Editing a minibinder against an AFG1/ZapE family ATPase

The target is an AFG1/ZapE family ATPase from Pseudomonadota.

Target sequence: HFKVKGHNVVVPRAARHVARFGFADLCSKPLGALDYAAIISRYQTIFIDDVPILDYARRNEAKRFIILIDILYDHHVHVVISAAASPDKL

Starting binder sequence: QEILARVRFNANAVAILTEDPLIVERRDDRGEPQRAVVQREDRDDGREVDRVERYRFVDGRWVLVSERIAPRTATVIIWIDPDGSLIPVIISRN

Structure prediction before any mutation:
């Protein structure tokens, strides 16, 4: 892991320019846009595992996921996602 | 560029075969290989785009089953749904 604004950012698995995270690693912790930008700047491809169905009970996690996608968009990285539902049902 | 490296993540048997172009391979729930390819391309009209192709392995051959063109400014996500399908998702800003 590495530090961003006093946070430790955990990278559970990485190989070359690819990093793999669980959804909980990124969106169930109080991370923000700066944390995501720091992660993304180190890799060309991000794999996100186990994205759940994001209903109102998970609204804070949903907000973080949206921020994460926005940051991924700004950095033009490739993303591979494994999820509990198809993308149109999330 | 040629295949530079293979990165393999064993969860869901997903393989990232190259990083440029991005080639992602997965077996579906019937055991058949599928492949998604994201390749940067310059169009005849000068646009820079990502060509997003999806293939199935049928009778010993890769068969193109879909092709989508995303502007360079869009984000392409290879989504793995619960049945193992590789679904390209293109996210654009207006």
């Amino acid at each position: 892991h590495f530090k961003v604004k006093g946070h430790n950012v955990v990278v559970p698995r990485a190989a070359r320019h690819v990093a793999r995270f669980g959804f909980a690693d990124l969106c169930s912790k109080p991370l923000g846009a700066l944390d995501y930008a720091a992660i993304i700047s180190r890799y060309q491809t991000i794999f996100i595992d186990d994205v759940p169905i994001l209903d109102y009970a998970r609204r804070n996690e949903a907000k973080r996921f949206i921020i994460l996608i926005d940051i991924l968009y700004d950095h033009h990285v490739h993303v591979v996602i494994s999820a509990a539902a198809s993308p149109d049902k999330l | 560029q040629e295949i530079l490296a293979r990165v393999r993540f064993n969860a869901n048997a997903v393989a990232i075969l190259t990083e440029d172009p991005l080639i992602v391979e997965r077996r579906d729930d019937r055991g058949e290989p599928q492949r998604a390819v994201v390749q940067r391309e310059d169009r005849d009209d000068g646009r820079e785009v990502d060509r997003v192709e999806r293939y199935r392995f049928v009778d010993g051959r890769w068969v193109l089953v879909s092709e989508r063109i995303a502007p360079r400014t869009a984000t392409v996500i290879i989504w793995i749904d619960p049945d193992g399908s590789l679904i390209p998702v293109i996210i654009s800003r207006n």

All structures and outcomes here are computed rather than measured, with each effect judged by comparing predicted interfaces.

How does A to L at binder position 74 change affinity for the target? It probably lowers it relative to the reference, meaning the best design so far, which here is the starting binder. The binder's A74 sits in a loop and only grazes target Y73. With leucine, the binder cannot be placed reliably on the target, perhaps because the loop has little room for a larger side chain. The edit is dropped.

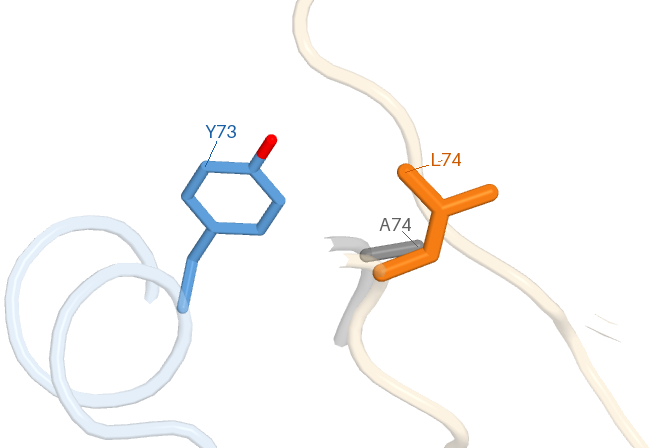
A to L at position 74 beside target Y73, with the old side chain in gray, the new one in orange and the target in blue. Each close-up shows one of several predicted models, with close polar atoms joined by dashes; the text follows the consensus of the predictions, so the two can differ.

Does R to N at binder position 8 improve the fit to the target? No, predicted binding is about the same. Neither side chain makes a lasting target contact from this spot in strand 1, which may be why losing the positive charge matters so little. The reference keeps R8.

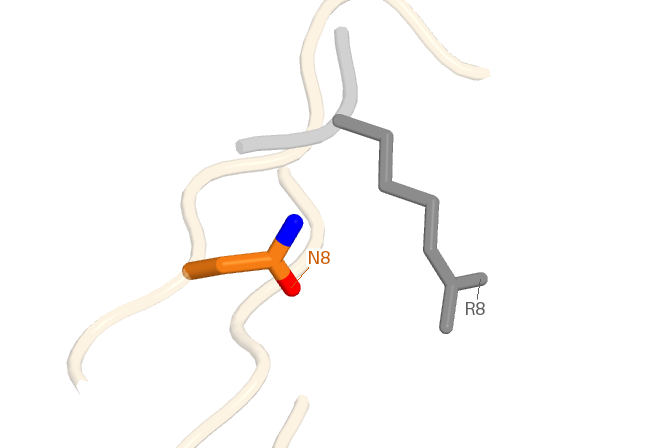
R to N at position 8, with the old binder laid onto the new pose and no target residue close enough to draw.

What happens to binding with D to V at binder position 81? Predicted binding increases. The binder's D81, in strand 7, only brushes target A83 and S86, whereas valine packs against S86. Valine suits a strand and carries no charge that must be pulled out of water, which may outweigh the lost contact between binder P82 and target A85. This design becomes the reference.

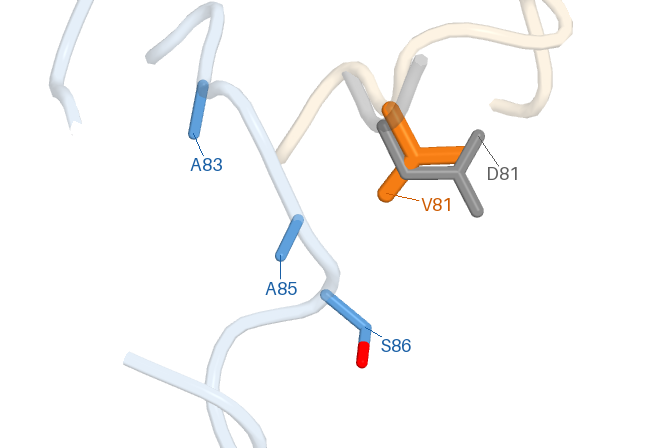
D to V at position 81, with target A83, A85 and S86.

Is I to E at binder position 77 bad news for binding? Yes, the prediction is very bad news. The binder's I77, also in strand 7, rests against target V79 and I81, and with glutamate no dependable bound arrangement emerges. The likely cause is the cost of burying a charge against hydrophobic side chains that cannot compensate for it. The reference keeps I77.

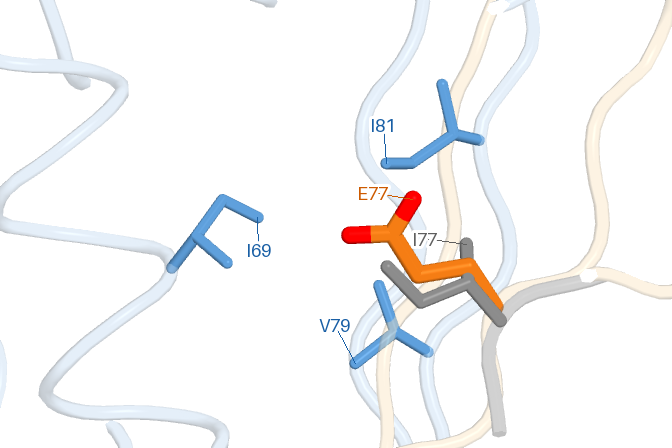
I to E at position 77, with the variant laid onto the earlier pose beside target I69, V79 and I81.

Would F to E at binder position 9 be an upgrade for binding? No, it is predicted to be more of a wash. From strand 1, the binder's F9 packs against target R20 and F47. Glutamate finds no steady partner, not even the positively charged R20. The ring's packing therefore seems dispensable in this design, but the edit gains nothing and is dropped.

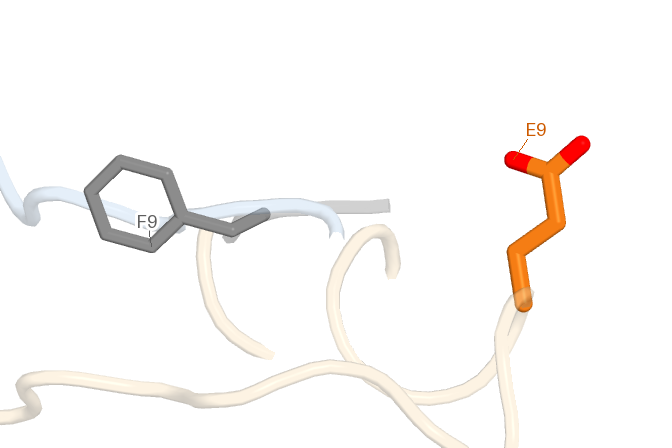
F to E at position 9, with the old binder laid onto the new pose and no target residue near enough to show.

Would you expect L to H at binder position 22 to loosen the hold on the target? Yes, the modelled hold loosens greatly. The binder's L22, in strand 3, lies against target H78, and histidine leaves the binder's placement uncertain. A flat, more polar ring may be a poor substitute for leucine's hydrophobic surface here. The reference keeps L22.

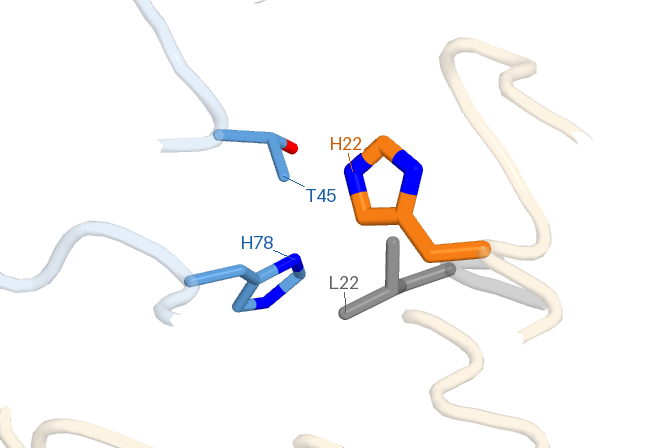
L to H at position 22, with target T45 and H78.

How does R to Q at binder position 40 change affinity? It probably leaves it unchanged. This strand 4 position has no consistent contact with the target before or after the edit, so a shorter, neutral side chain appears to have little to gain or lose. The reference stays as it is.

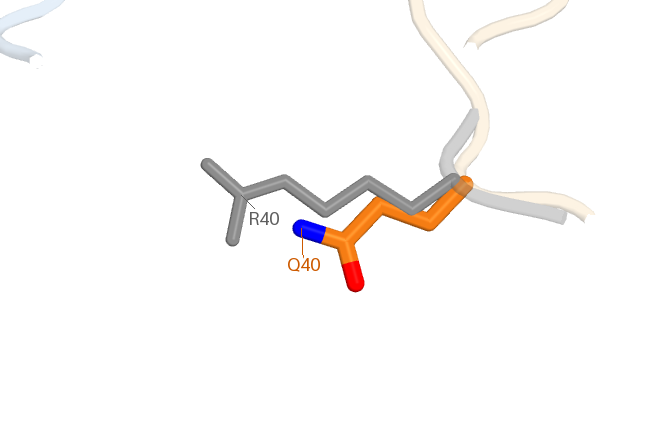
R to Q at position 40, with the old binder laid onto the new pose and no target residue within drawing range.

Does A to K at binder position 11 improve complementarity with the target? No, predicted binding is essentially unchanged. The binder's loop residue A11 lightly touches target R20 and D49. Lysine could in principle pair with D49, but it forms no lasting contact. The binder shifts, bringing its L4 against target V18 and its V7 against target R20, with no net benefit. The edit is dropped.

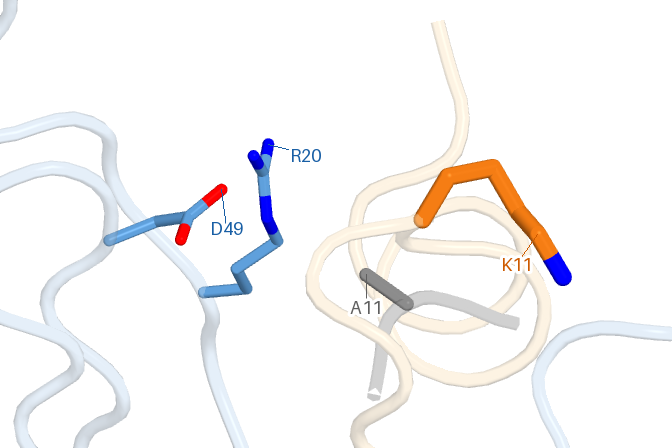
A to K at position 11, with target R20 and D49.

What happens to binding with P to I at binder position 82? Predicted binding decreases sharply. The binder's P82 sits in the loop after strand 7, against target A84, and the isoleucine design has no trustworthy placement. Proline restricts the backbone, so it may hold a turn that a bulkier residue with a freer backbone cannot maintain. The reference keeps P82.

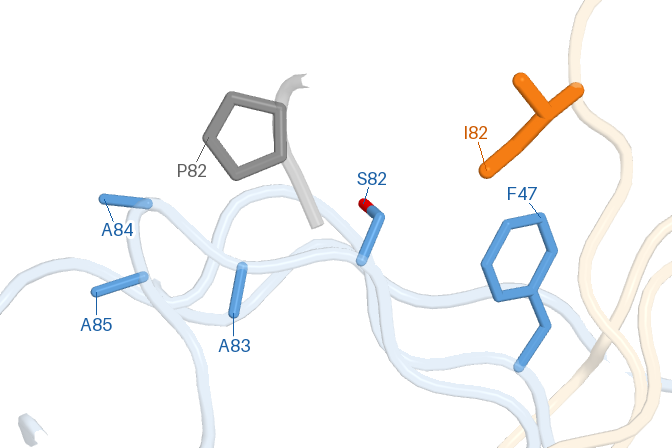
P to I at position 82, with the variant laid onto the earlier pose beside target F47, S82, A83, A84 and A85.

Is I to L at binder position 80 bad news for binding? No, the prediction is good news. In strand 7, the binder's I80 packs against target V80, I81 and S82 and forms backbone hydrogen bonds with target I81 and A83. Leucine keeps all of these and also reaches target F47, plausibly because it branches farther from the backbone.

Elsewhere, binder E2 gains a salt bridge to target R16, and binder L4 and V7 settle against target V18 and R20, respectively. Binder I16 leaves target V18, and binder R93 loses its salt bridge to target D74, so the effect may not be purely local. This design, carrying L80 and V81, becomes the reference.

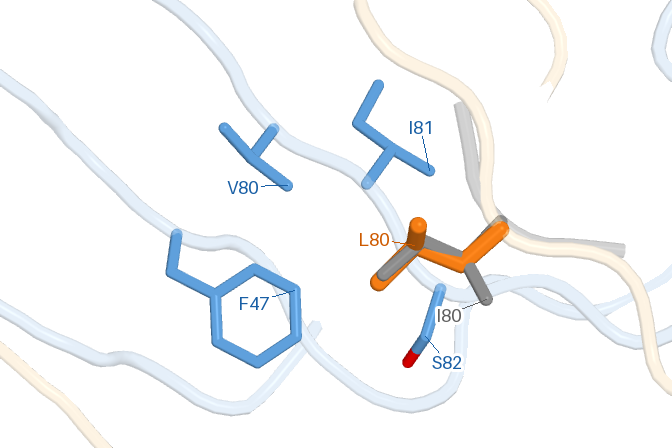
I to L at position 80, with target F47, V80, I81 and S82.

Suppose the edit is L to W at binder position 4. Is that an upgrade? No, it is a predicted downgrade. The binder's L4, in strand 1, packs against target V18, while tryptophan makes no steady contact, perhaps being too bulky to sit there. Binder E2 and V7 also lose their contacts with target R16 and R20, though binder E19 gains a hydrogen bond to target H17. The reference keeps L4.

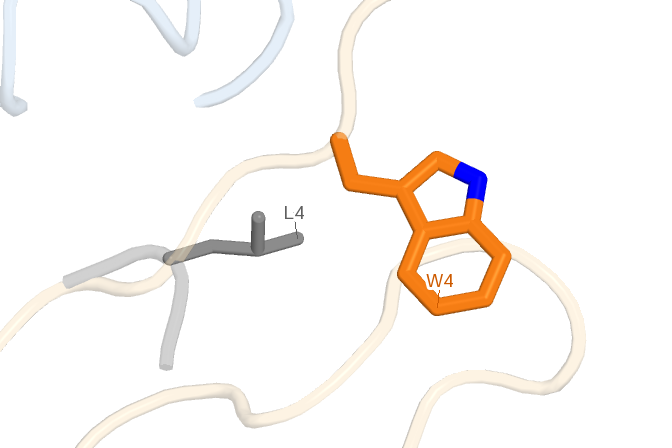
L to W at position 4, with the old binder laid onto the new pose and no target residue close enough to draw.

Would you expect I to V at binder position 3 to loosen the hold? No, the modelled hold is about the same. Neither residue engages the target consistently from this loop. The binder shifts, and its E2 and L4 part from target R16 and V18, which suggests that those contacts contribute little. The edit is dropped.

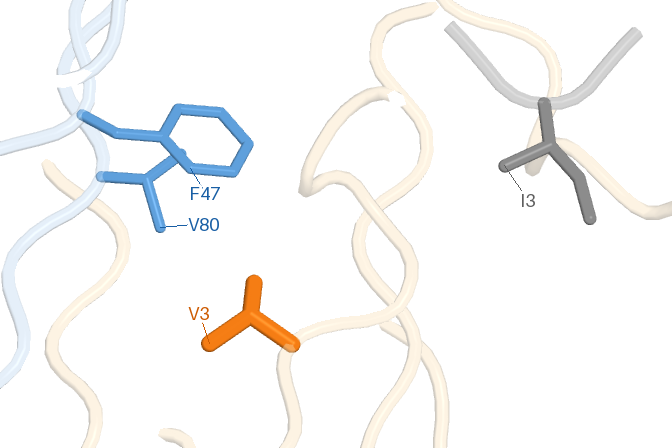
I to V at position 3, with the old binder laid onto the new pose and target F47 and V80 drawn.

How does V to I at binder position 7 change affinity? It probably makes little difference. The binder's V7, in strand 1, lies against target R20 and F47. Isoleucine retains only the R20 contact, and the salt bridge from binder E2 to target R16 disappears again. This part of the interface seems to tolerate small changes in packing. The reference keeps V7.

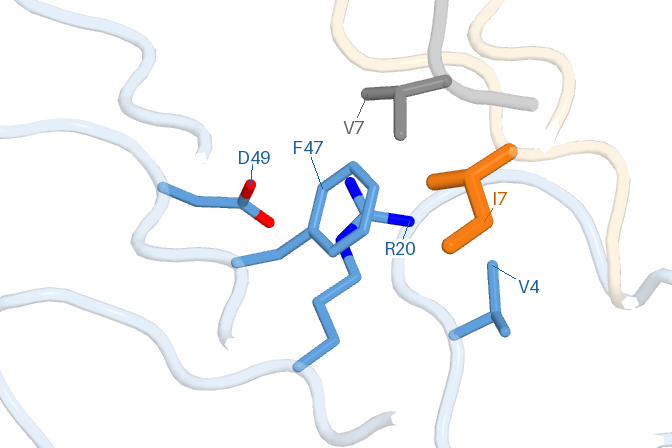
V to I at position 7, with target V4, R20, F47 and D49.

Does R to L at binder position 93 improve the fit to the target? No, predicted binding worsens. The binder's loop residue R93 forms a salt bridge with target D70 and packs against target Y73. Leucine touches both but cannot pair with the acid, which likely explains the decline. Binder E2 also loses target R16, though other designs tolerate that loss. The reference keeps R93.

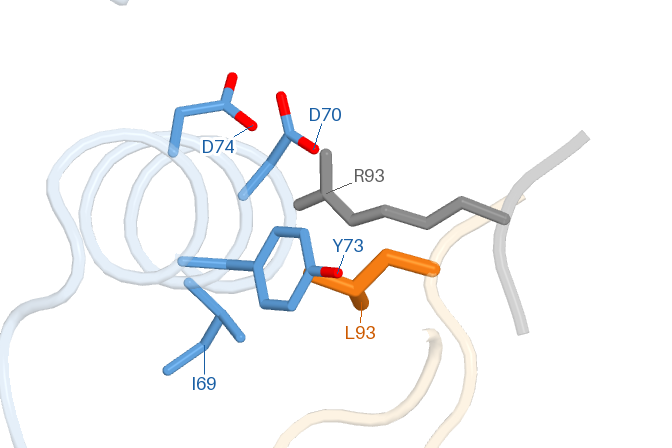
R to L at position 93, with target I69, D70, Y73 and D74.

What happens to binding with P to S at binder position 21? Predicted binding increases greatly. Neither residue makes a steady target contact from strand 3, so direct contacts do not explain the gain. Elsewhere, binder F9, A15 and L17 gain packing against target V80, F47 and V18, respectively, while binder L4, F9 and E19 lose it against target V18, S82 and H17.

Proline lacks a backbone NH and often distorts a strand, so serine may let the binder's strands settle more favorably on the target. This design becomes the reference, adding S21 to L80 and V81.

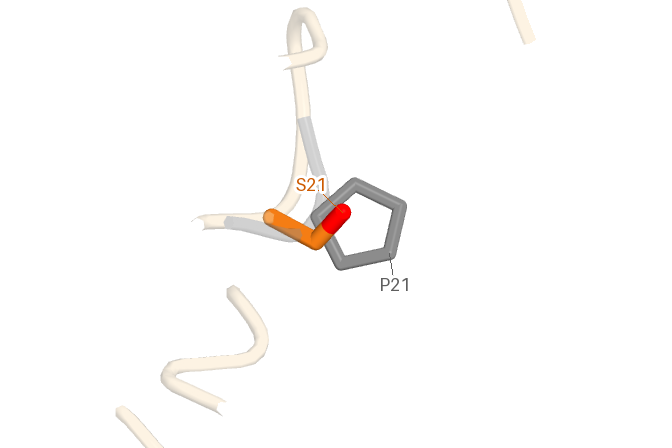
P to S at position 21, with the old binder laid onto the new pose and no target residue near enough to show.

Is T to Y at binder position 75 bad news for binding? Yes, predicted binding is far worse. The binder's T75, in strand 7, hydrogen bonds to the target backbone at L72, Y73, H76 and V77, and packs against target L72, Y73 and V77. Tyrosine keeps the packing and adds target V79, but gives up those hydrogen bonds. Next door, binder V76 loses its backbone pairing with target V77.

Farther away, some packing is gained and some lost. Threonine's small hydroxyl-bearing side chain seems to suit the exposed backbone at the end of the target helix in a way that a large ring cannot. The reference keeps T75.

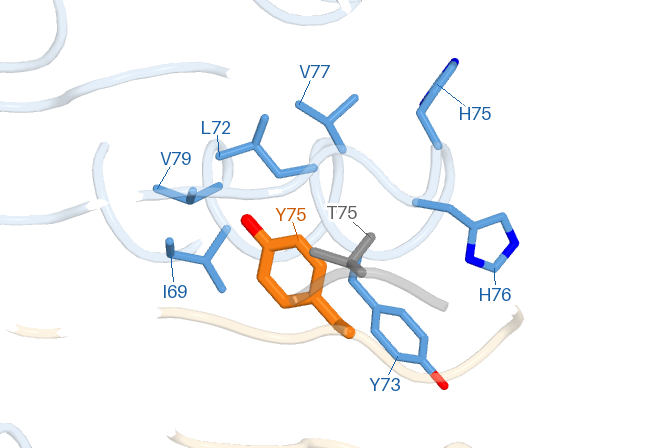
T to Y at position 75, with target I69, L72, Y73, H75, H76, V77 and V79.

Would I to V at binder position 78 be an upgrade? No, it is a predicted downgrade. Both residues form backbone hydrogen bonds from strand 7 to target V79 and I81, so the contacts do not explain the difference. The smaller valine may simply fill the space less well. The reference keeps I78.

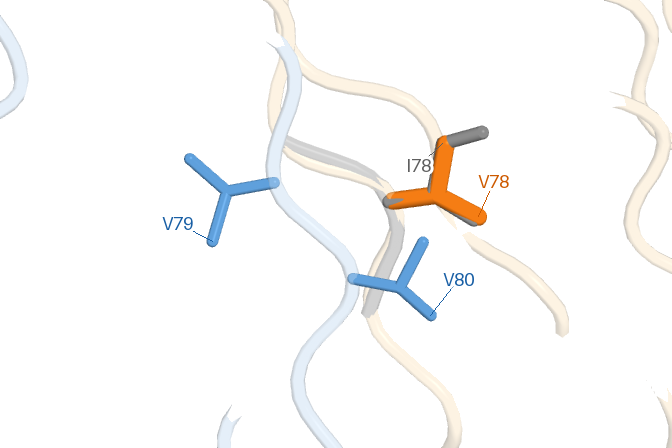
I to V at position 78, with target V79 and V80.

The best design overall carries P to S at position 21, I to L at position 80 and D to V at position 81. It is predicted to bind far better than the starting binder, and its interface is modelled with confidence.

Final binder sequence: QEILARVRFNANAVAILTEDSLIVERRDDRGEPQRAVVQREDRDDGREVDRVERYRFVDGRWVLVSERIAPRTATVIIWLVPDGSLIPVIISRN

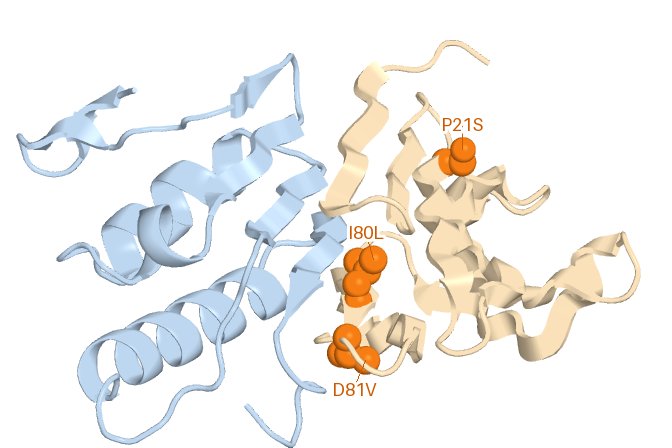
The final complex, with the target in pale blue, the binder in pale orange and the side chains that differ from the start as orange spheres.

The predictions favor a binder whose strand 7 pairs with the target backbone from V77 to A83, through binder positions 76, 78 and 80. Along that binder strand, they favor a small hydrogen-bonding threonine at 75, hydrophobic isoleucines at 77 and 78, leucine at 80 and valine over aspartate at 81, followed by proline at 82. Binder W79 lies against target F65, I81, A83, P87 and L90, although no edit tests its importance.

Around that core, the predictions favor leucine at binder position 22, serine over proline at 21, and a positive side chain at 93 facing target D70 and D74. The edits tried at binder positions 3, 7, 8, 9, 11 and 40 make little difference. For predicted binding, the binder changes most worth avoiding are a negative charge at 77, a large ring at 75, histidine at 22 and isoleucine in place of proline at 82. Extra bulk at 4 or 74, a smaller side chain at 78 and loss of the charge at 93 are also disfavored.